# Nanobody design against a Paenibacillus acyl carrier protein

Target, an acyl carrier protein from an unclassified Paenibacillus (possibly a single domain of it): MMTLPSSKAMTADLKHLIAEVIEKPELEYVLDMEQAIEEYGIDSMKIIRLIVLIESRFNIAFADEELVLDNFSTLQSIADKVLAKCGVHS

Starting nanobody (VHH): EVQLQESGGGLVQAGGSLRLSCAASGSTISTYIMGWYRQAPGKQREVVAVIIPTGRAFYVDSVKGRFTISRDNAKNTVYLQMNSLKPEDTAVYYCNVEDEEDYSRSEWGKGTLVTVSS

The predicted pose of the binder on its target:
Amino acid sequence: MMTLPSSKAMTADLKHLIAEVIEKPELEYVLDMEQAIEEYGIDSMKIIRLIVLIESRFNIAFADEELVLDNFSTLQSIADKVLAKCGVHS
Amino acid sequence: EVQLQESGGGLVQAGGSLRLSCAASGSTISTYIMGWYRQAPGKQREVVAVIIPTGRAFYVDSVKGRFTISRDNAKNTVYLQMNSLKPEDTAVYYCNVEDEEDYSRSEWGKGTLVTVSS
Repeated sequence: MMTLPSSKAMTADLKHLIAEVIEKPELEYVLDMEQAIEEYGIDSMKIIRLIVLIESRFNIAFADEELVLDNFSTLQSIADKVLAKCGVHS
Repeated sequence: EVQLQESGGGLVQAGGSLRLSCAASGSTISTYIMGWYRQAPGKQREVVAVIIPTGRAFYVDSVKGRFTISRDNAKNTVYLQMNSLKPEDTAVYYCNVEDEEDYSRSEWGKGTLVTVSS
């Protein structure tokens, strides 16, 4: 069934992508959405990889103006940006 | 293995401009993620700008709109155009290359000093 993901499903997908990017799939279910992502060893290059994977997984595109690395500092802030891009079309 | 040589640093007045260059040798950079980082005295090295193989650029907020990262694959070189410079931009600027698929394959240049006078 083709429906837009719920906020919960989106969060689960994001945790999966993050675990892939940090190459520690065992952490997928223990990630804290409110913790700074740098505390999981996610550097600027991993943030960039994550943004690209998010665009592909959710079929969205961030504008060049939105590509400010400081704005992707927590998993929740990332989830909020994804929801904003997806929510207009549901 | 990739070797990186930065150039273009120097002393410049606030409001001025500089262009940093990072020449790579030992391998082509067309498939690598390239970046500029900086380290001010007594501070940790921080990211400034990153460009990925597709040509998309990512910046920190403090430089967005003032700095531009670009690459010239034919010259195997990455640039950082720095406009509207502020004294807070004073730092040693480092070029970095990373393999898109293998983070352990990262190389750094020796750095080039940028001093912005008030």

The site comprised the target's helical residues S44, M45, I48, R49, I51, V52, E55, D64, E65, L69 and D70, along with loop residues F62, L67 and V68. It offered a hydrophobic patch with charged residues around it, which the nanobody met with its CDRs and part of its framework. Residues are numbered sequentially along each chain, not by an antibody scheme.

Nothing here was measured experimentally; all structures and binding effects are computational predictions. Every substitution was made in the binder, and each trial was compared with the best design so far, called the reference.

Trial 1. With E101T, predicted binding held steady. The CDR3 glutamate had only grazed the target's R49, and the threonine made no lasting contact. Although E101 lay near an opposite charge, it apparently contributed little. The starting design remained the reference.

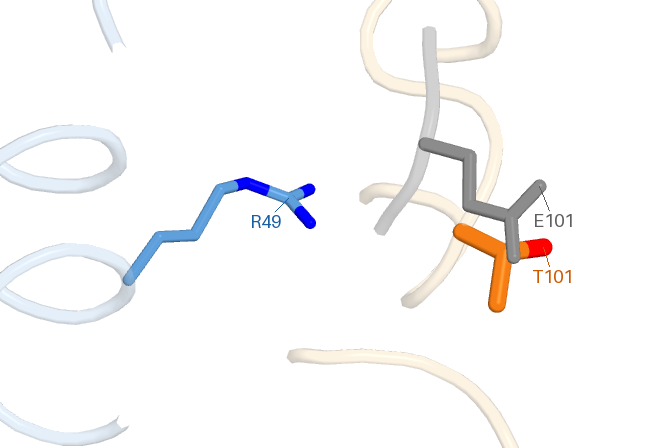
E101T near the target's R49, with the old side chain in gray, the new one in orange and target residues in blue. Here and below, any dashes link polar atoms that lie close in one sampled model; the text counts only contacts that most of the models share.

Trial 2. F58L was a predicted loss for binding. In CDR2, F58 had rested against the target's I48, I51, L67 and L69, whereas the leucine variant could not be placed with confidence. Leucine is hydrophobic too, but it probably lacked the broad, flat face needed to span this patch. F58 was retained.

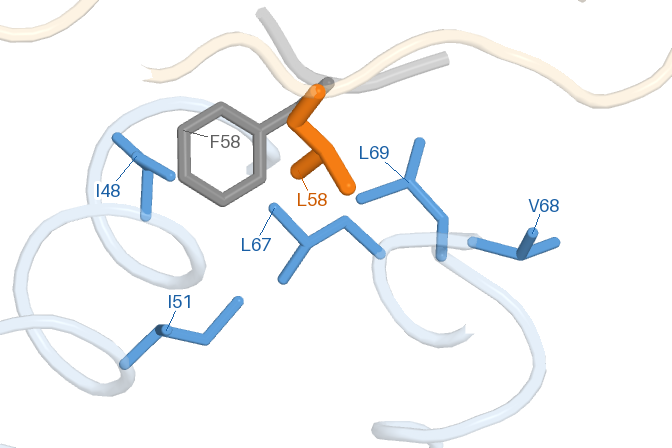
F58L with the target's I48, I51, L67, V68 and L69.

Trial 3. The E98W variant was computed to be detrimental. E98 in CDR3 had leaned on the target's M45 while lying close to the like charge of its D43. Tryptophan removed that possible repulsion, yet no reliable binding arrangement emerged. The large ring may not have fitted, or the acid may have been useful overall. The substitution was dropped.

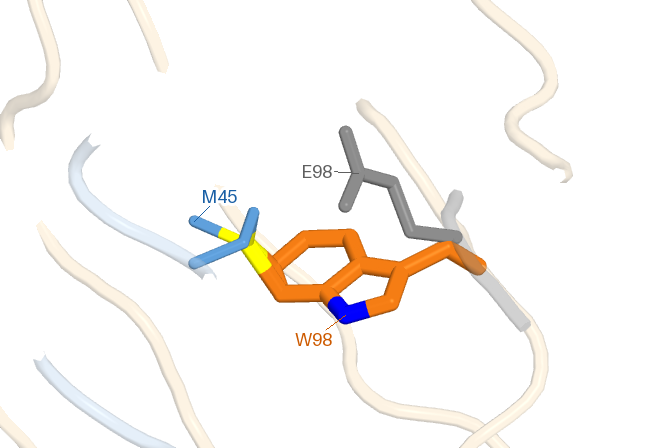
E98W beside the target's M45.

Trial 4. With I52V+D102W, predicted binding weakened. I52 in CDR2 had brushed the target's I48 and V52, and D102 in CDR3 had made no persistent contact. The variant's position on the target was uncertain, and those sparse contacts did not explain the loss or show which substitution caused it. Neither was kept.

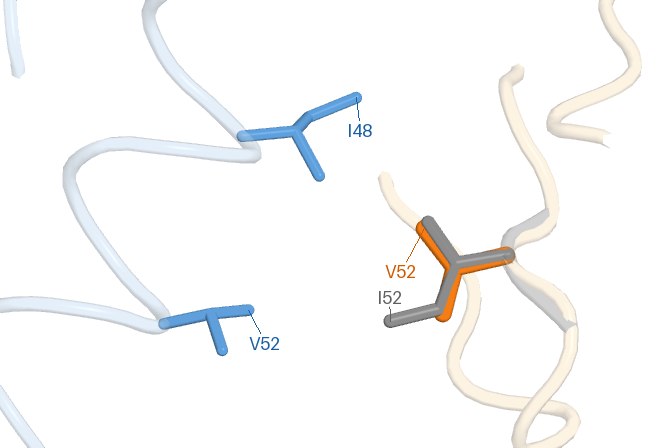
I52V near the target's I48 and V52, with the variant laid onto the earlier design's pose.

Trial 5. Y103P was a predicted gain for binding. The CDR3 tyrosine had both lain against the target's R49 and hydrogen-bonded to it, while proline kept only the packing. That hydrogen bond was therefore dispensable. Proline restricts the backbone and may have held the loop in a shape suited to R49, though the contacts alone did not account for the gain. This variant became the reference.

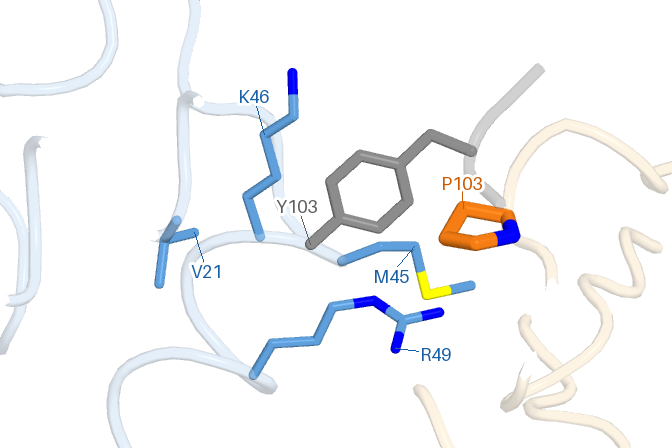
Y103P with the target's V21, M45, K46 and R49.

Trial 6. The computed verdict on F58Y+D99N was strongly detrimental. F58 had covered the target's I48, I51, L67 and L69, while D99 in CDR3 only skimmed its R49 in this reference. The variant found no dependable placement. Burying a tyrosine hydroxyl in a nonpolar patch could have been costly, as could removing a negative charge near an arginine, but the effects could not be separated. Both substitutions were discarded.

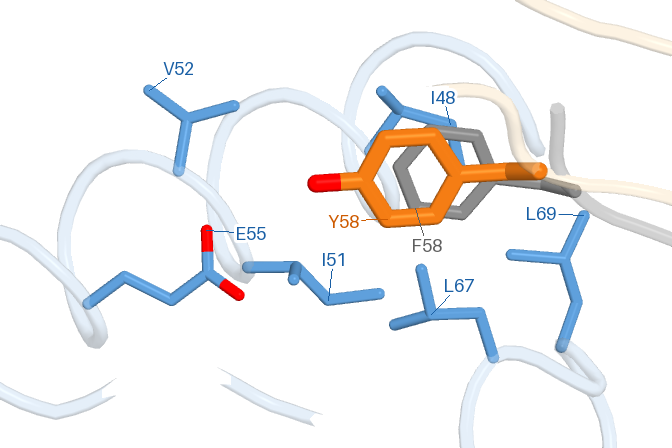
F58Y with the target's I48, I51, V52, E55, L67 and L69.

Trial 7. With R56N, predicted binding weakened sharply. R56 in CDR2 had formed a salt bridge with the target's E55, and with asparagine the complex could no longer be modelled confidently. Shorter and uncharged, asparagine probably could not stand in for that ion pair despite its ability to form hydrogen bonds. R56 stayed.

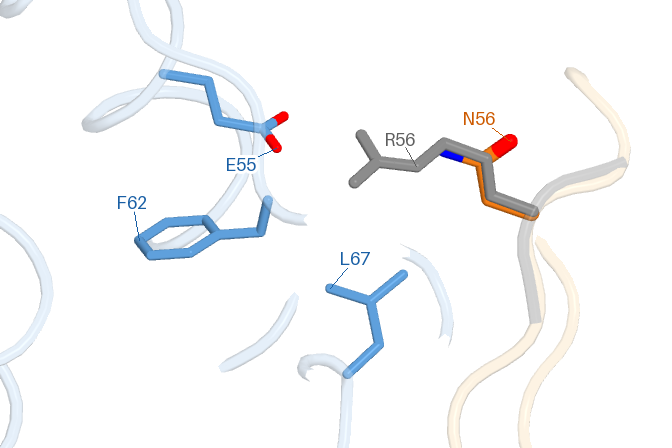
R56N near the target's E55, F62 and L67, with the variant laid onto the earlier design's pose.

Trial 8. E98I+D99E was a large predicted loss for binding. In this reference, the binder's E98 lay against the target's M45 and also formed a salt bridge with its R49, which the binder's D99 touched only lightly. The variant's binding mode was unresolved. Isoleucine could suit a methionine neighbor but could not pair with arginine, making the lost charge a plausible cause, although D99E may have contributed. The pair was not adopted.

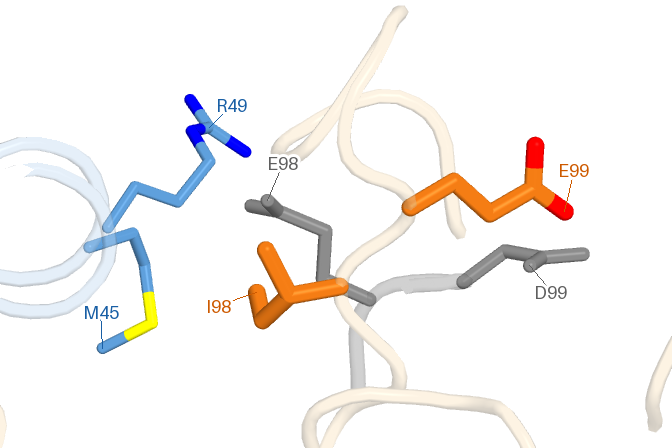
E98I+D99E beside the target's M45 and R49.

Trial 9. The R56L variant came out as strongly detrimental in the prediction. Leucine removed the charge that had paired with the target's E55, and no trustworthy placement was obtained. A hydrophobic replacement thus did no better at preserving the interface than a neutral polar one, suggesting that arginine's charge and reach mattered. The reference was unchanged.

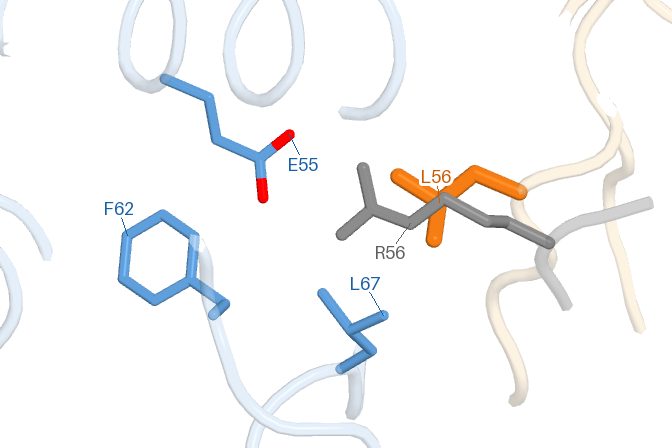
R56L with the target's E55, F62 and L67.

Trial 10. With T31N+I52L, predicted binding improved. Position 31 in CDR1 had no stable target contact before or after. At position 52 in CDR2, isoleucine had grazed the target's I48, and leucine lightly reached both its I48 and V52. Leucine's different branching may have fitted this hydrophobic edge better, but the contact change was small and neither substitution was tested alone. Both were carried into the new reference.

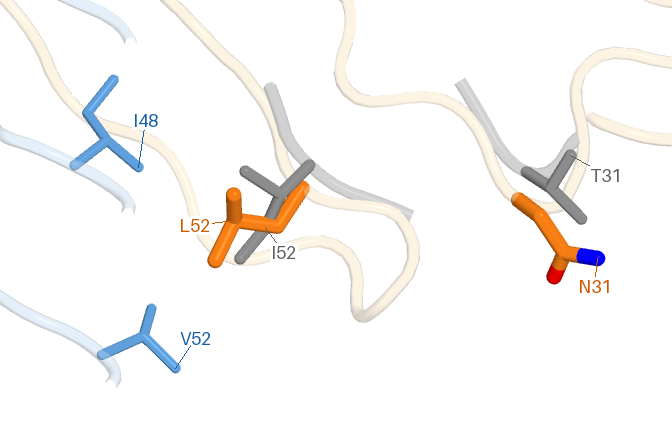
T31N+I52L, with the target's I48 and V52 drawn.

Trial 11. R56N+N96D was a heavy predicted loss for binding. Besides its salt bridge with the target's E55, R56 now hydrogen-bonded to the backbone of the target's F62 and lay against its L67. N96 in CDR3 had made only marginal contact with the target's M45. The variant could not be positioned reliably. R56N alone had been very damaging in trial 7 and could explain this result, leaving the effect of N96D unknown. Neither was kept.

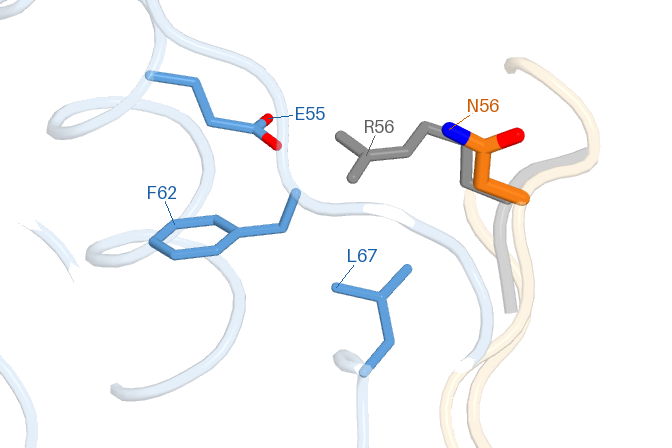
R56N near the target's E55, F62 and L67, with the variant laid onto the earlier design's pose.

Trial 12. The Y59R variant was computed to be beneficial. Y59 in CDR2 had made backbone-to-backbone hydrogen bonds with the target's L67 and L69. Arginine preserved these and added hydrogen bonds to the backbone of the target's D64 and L67. Its long side chain ends in several hydrogen-bond donors, well suited to exposed carbonyls, and the extra bonds probably explained the gain. This variant became the reference.

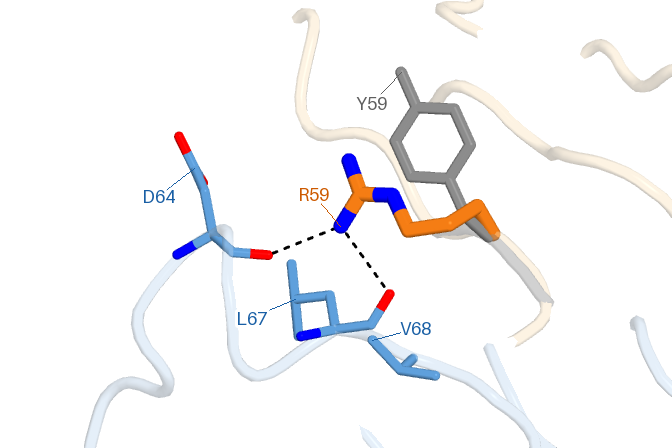
Y59R with the target's D64, L67 and V68.

Trial 13. With R56S+P103A, predicted binding fell steeply. Serine made no sustained target contact, giving up the salt bridge with E55 and the hydrogen bond to the F62 backbone. Alanine only brushed the target's R49, against which proline had packed. The binder's R59 gained contact with the target's V68, evidently too little to compensate. The earlier trials pointed to the loss of R56, though P103A may have added to the cost. Both were rejected.

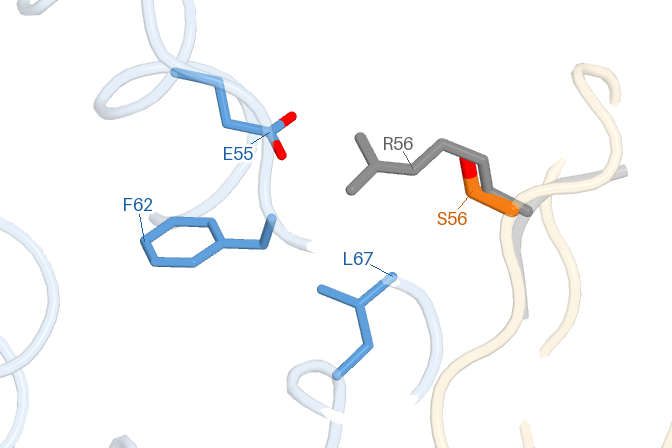
R56S with the target's E55, F62 and L67.

Trial 14. V50I was predicted to be binding-neutral. V50 in CDR2 had sat against the target's M45 and I48, and isoleucine kept both contacts while also reaching its S44. There seemed to be room for another methylene group, but the added contact brought no clear benefit. V50 was retained.

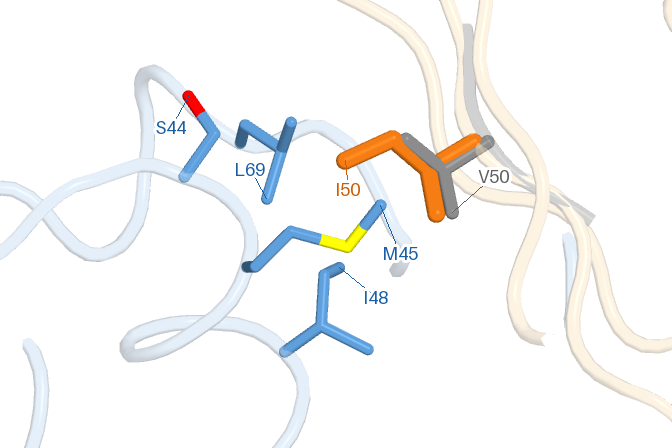
V50I with the target's S44, M45, I48 and L69.

Trial 15. The computed verdict on A57S was inconsequential. Both alanine and serine at this CDR2 position made only glancing contact with the target's L67. The added hydroxyl found no hydrogen-bond partner on the target, consistent with a side chain that had little part in the interface. The reference stood.

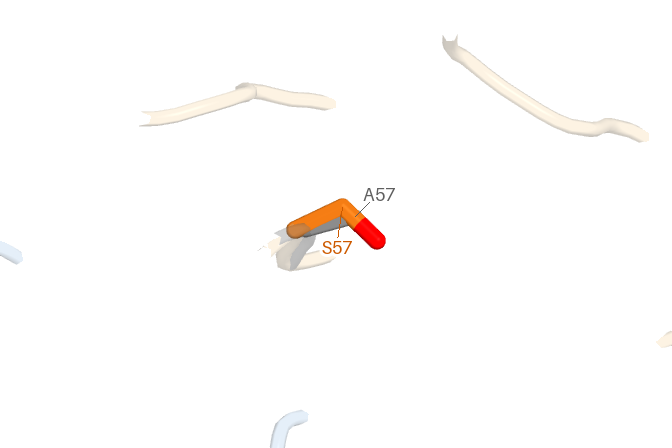
A57S, with no target residue close enough to be drawn.

Trial 16. With R59Y+D99E, predicted binding weakened. Tyrosine kept the main-chain pairing with the target's L67 and L69 but lost arginine's extra bonds to the backbone of its D64 and L67. Position 99 kept its backbone hydrogen bond to the target's R49, and the binder's K64 gained one to the backbone of the target's D64. Undoing trial 12 was the likeliest cause, since D99E changed no contact of its own. Neither substitution was carried forward.

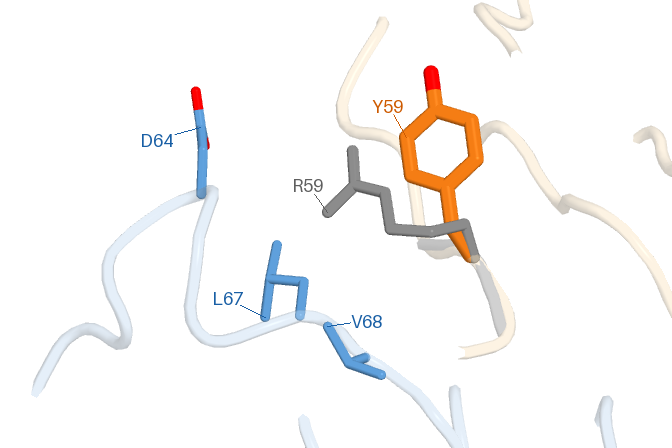
R59Y with the target's D64, L67 and V68.

Trial 17. R59T was a predicted loss for binding. The main-chain bonds with the target's L67 and L69 again survived, but the additional bonds to the backbone of its D64 and L67 disappeared. Threonine was presumably too short to reach those groups. As a single substitution, it supported the view that the arginine side chain supplied the advantage. R59 was kept.

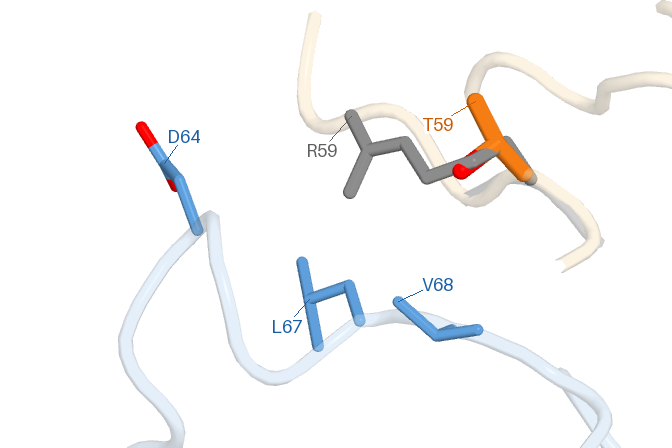
R59T with the target's D64, L67 and V68.

The best design was that of trial 12, carrying T31N+I52L+Y59R+Y103P. It was predicted to bind far better than the starting nanobody, although its modelled interface was only moderately confident.

Final sequence: EVQLQESGGGLVQAGGSLRLSCAASGSTISNYIMGWYRQAPGKQREVVAVILPTGRAFRVDSVKGRFTISRDNAKNTVYLQMNSLKPEDTAVYYCNVEDEEDPSRSEWGKGTLVTVSS

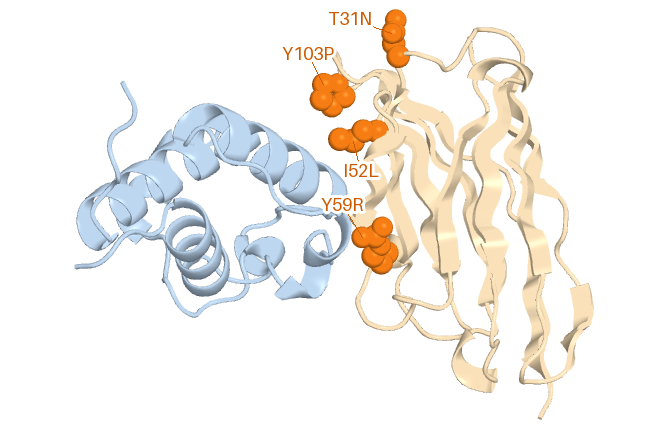
The whole final complex, with the target in pale blue, the binder in pale orange and the side chains that differ from the start as orange spheres.

Against this target, the predictions favored a hydrophobic center flanked by well-placed charges, with CDR2 carrying much of the interface. The binder's F58 covered the target's I48, I51, L67 and L69, with the binder's I33, V47 and V50 extending the packing toward the target's S44 and M45. Arginine was preferred at binder position 56, to pair with the target's E55 and reach its F62 backbone. It was also preferred at 59, where it added bonds to the target's backbone at D64 and L67 on top of the main-chain pairing. The framework's D61 and K64 supplied further contacts with the target's E65, V68 and D70, but were not varied.

In CDR3, the predictions favored surrounding the target's R49 with an acid at 98, backbone hydrogen bonds from 99 and 100, and proline at 103. N31 and L52 were favored only as a pair, while positions 50, 57 and 101 tolerated the modest changes tried, without benefit. The changes that the models argued against were giving up either arginine, especially R56, replacing F58 even with a similar residue, and putting a hydrophobic side chain in place of E98.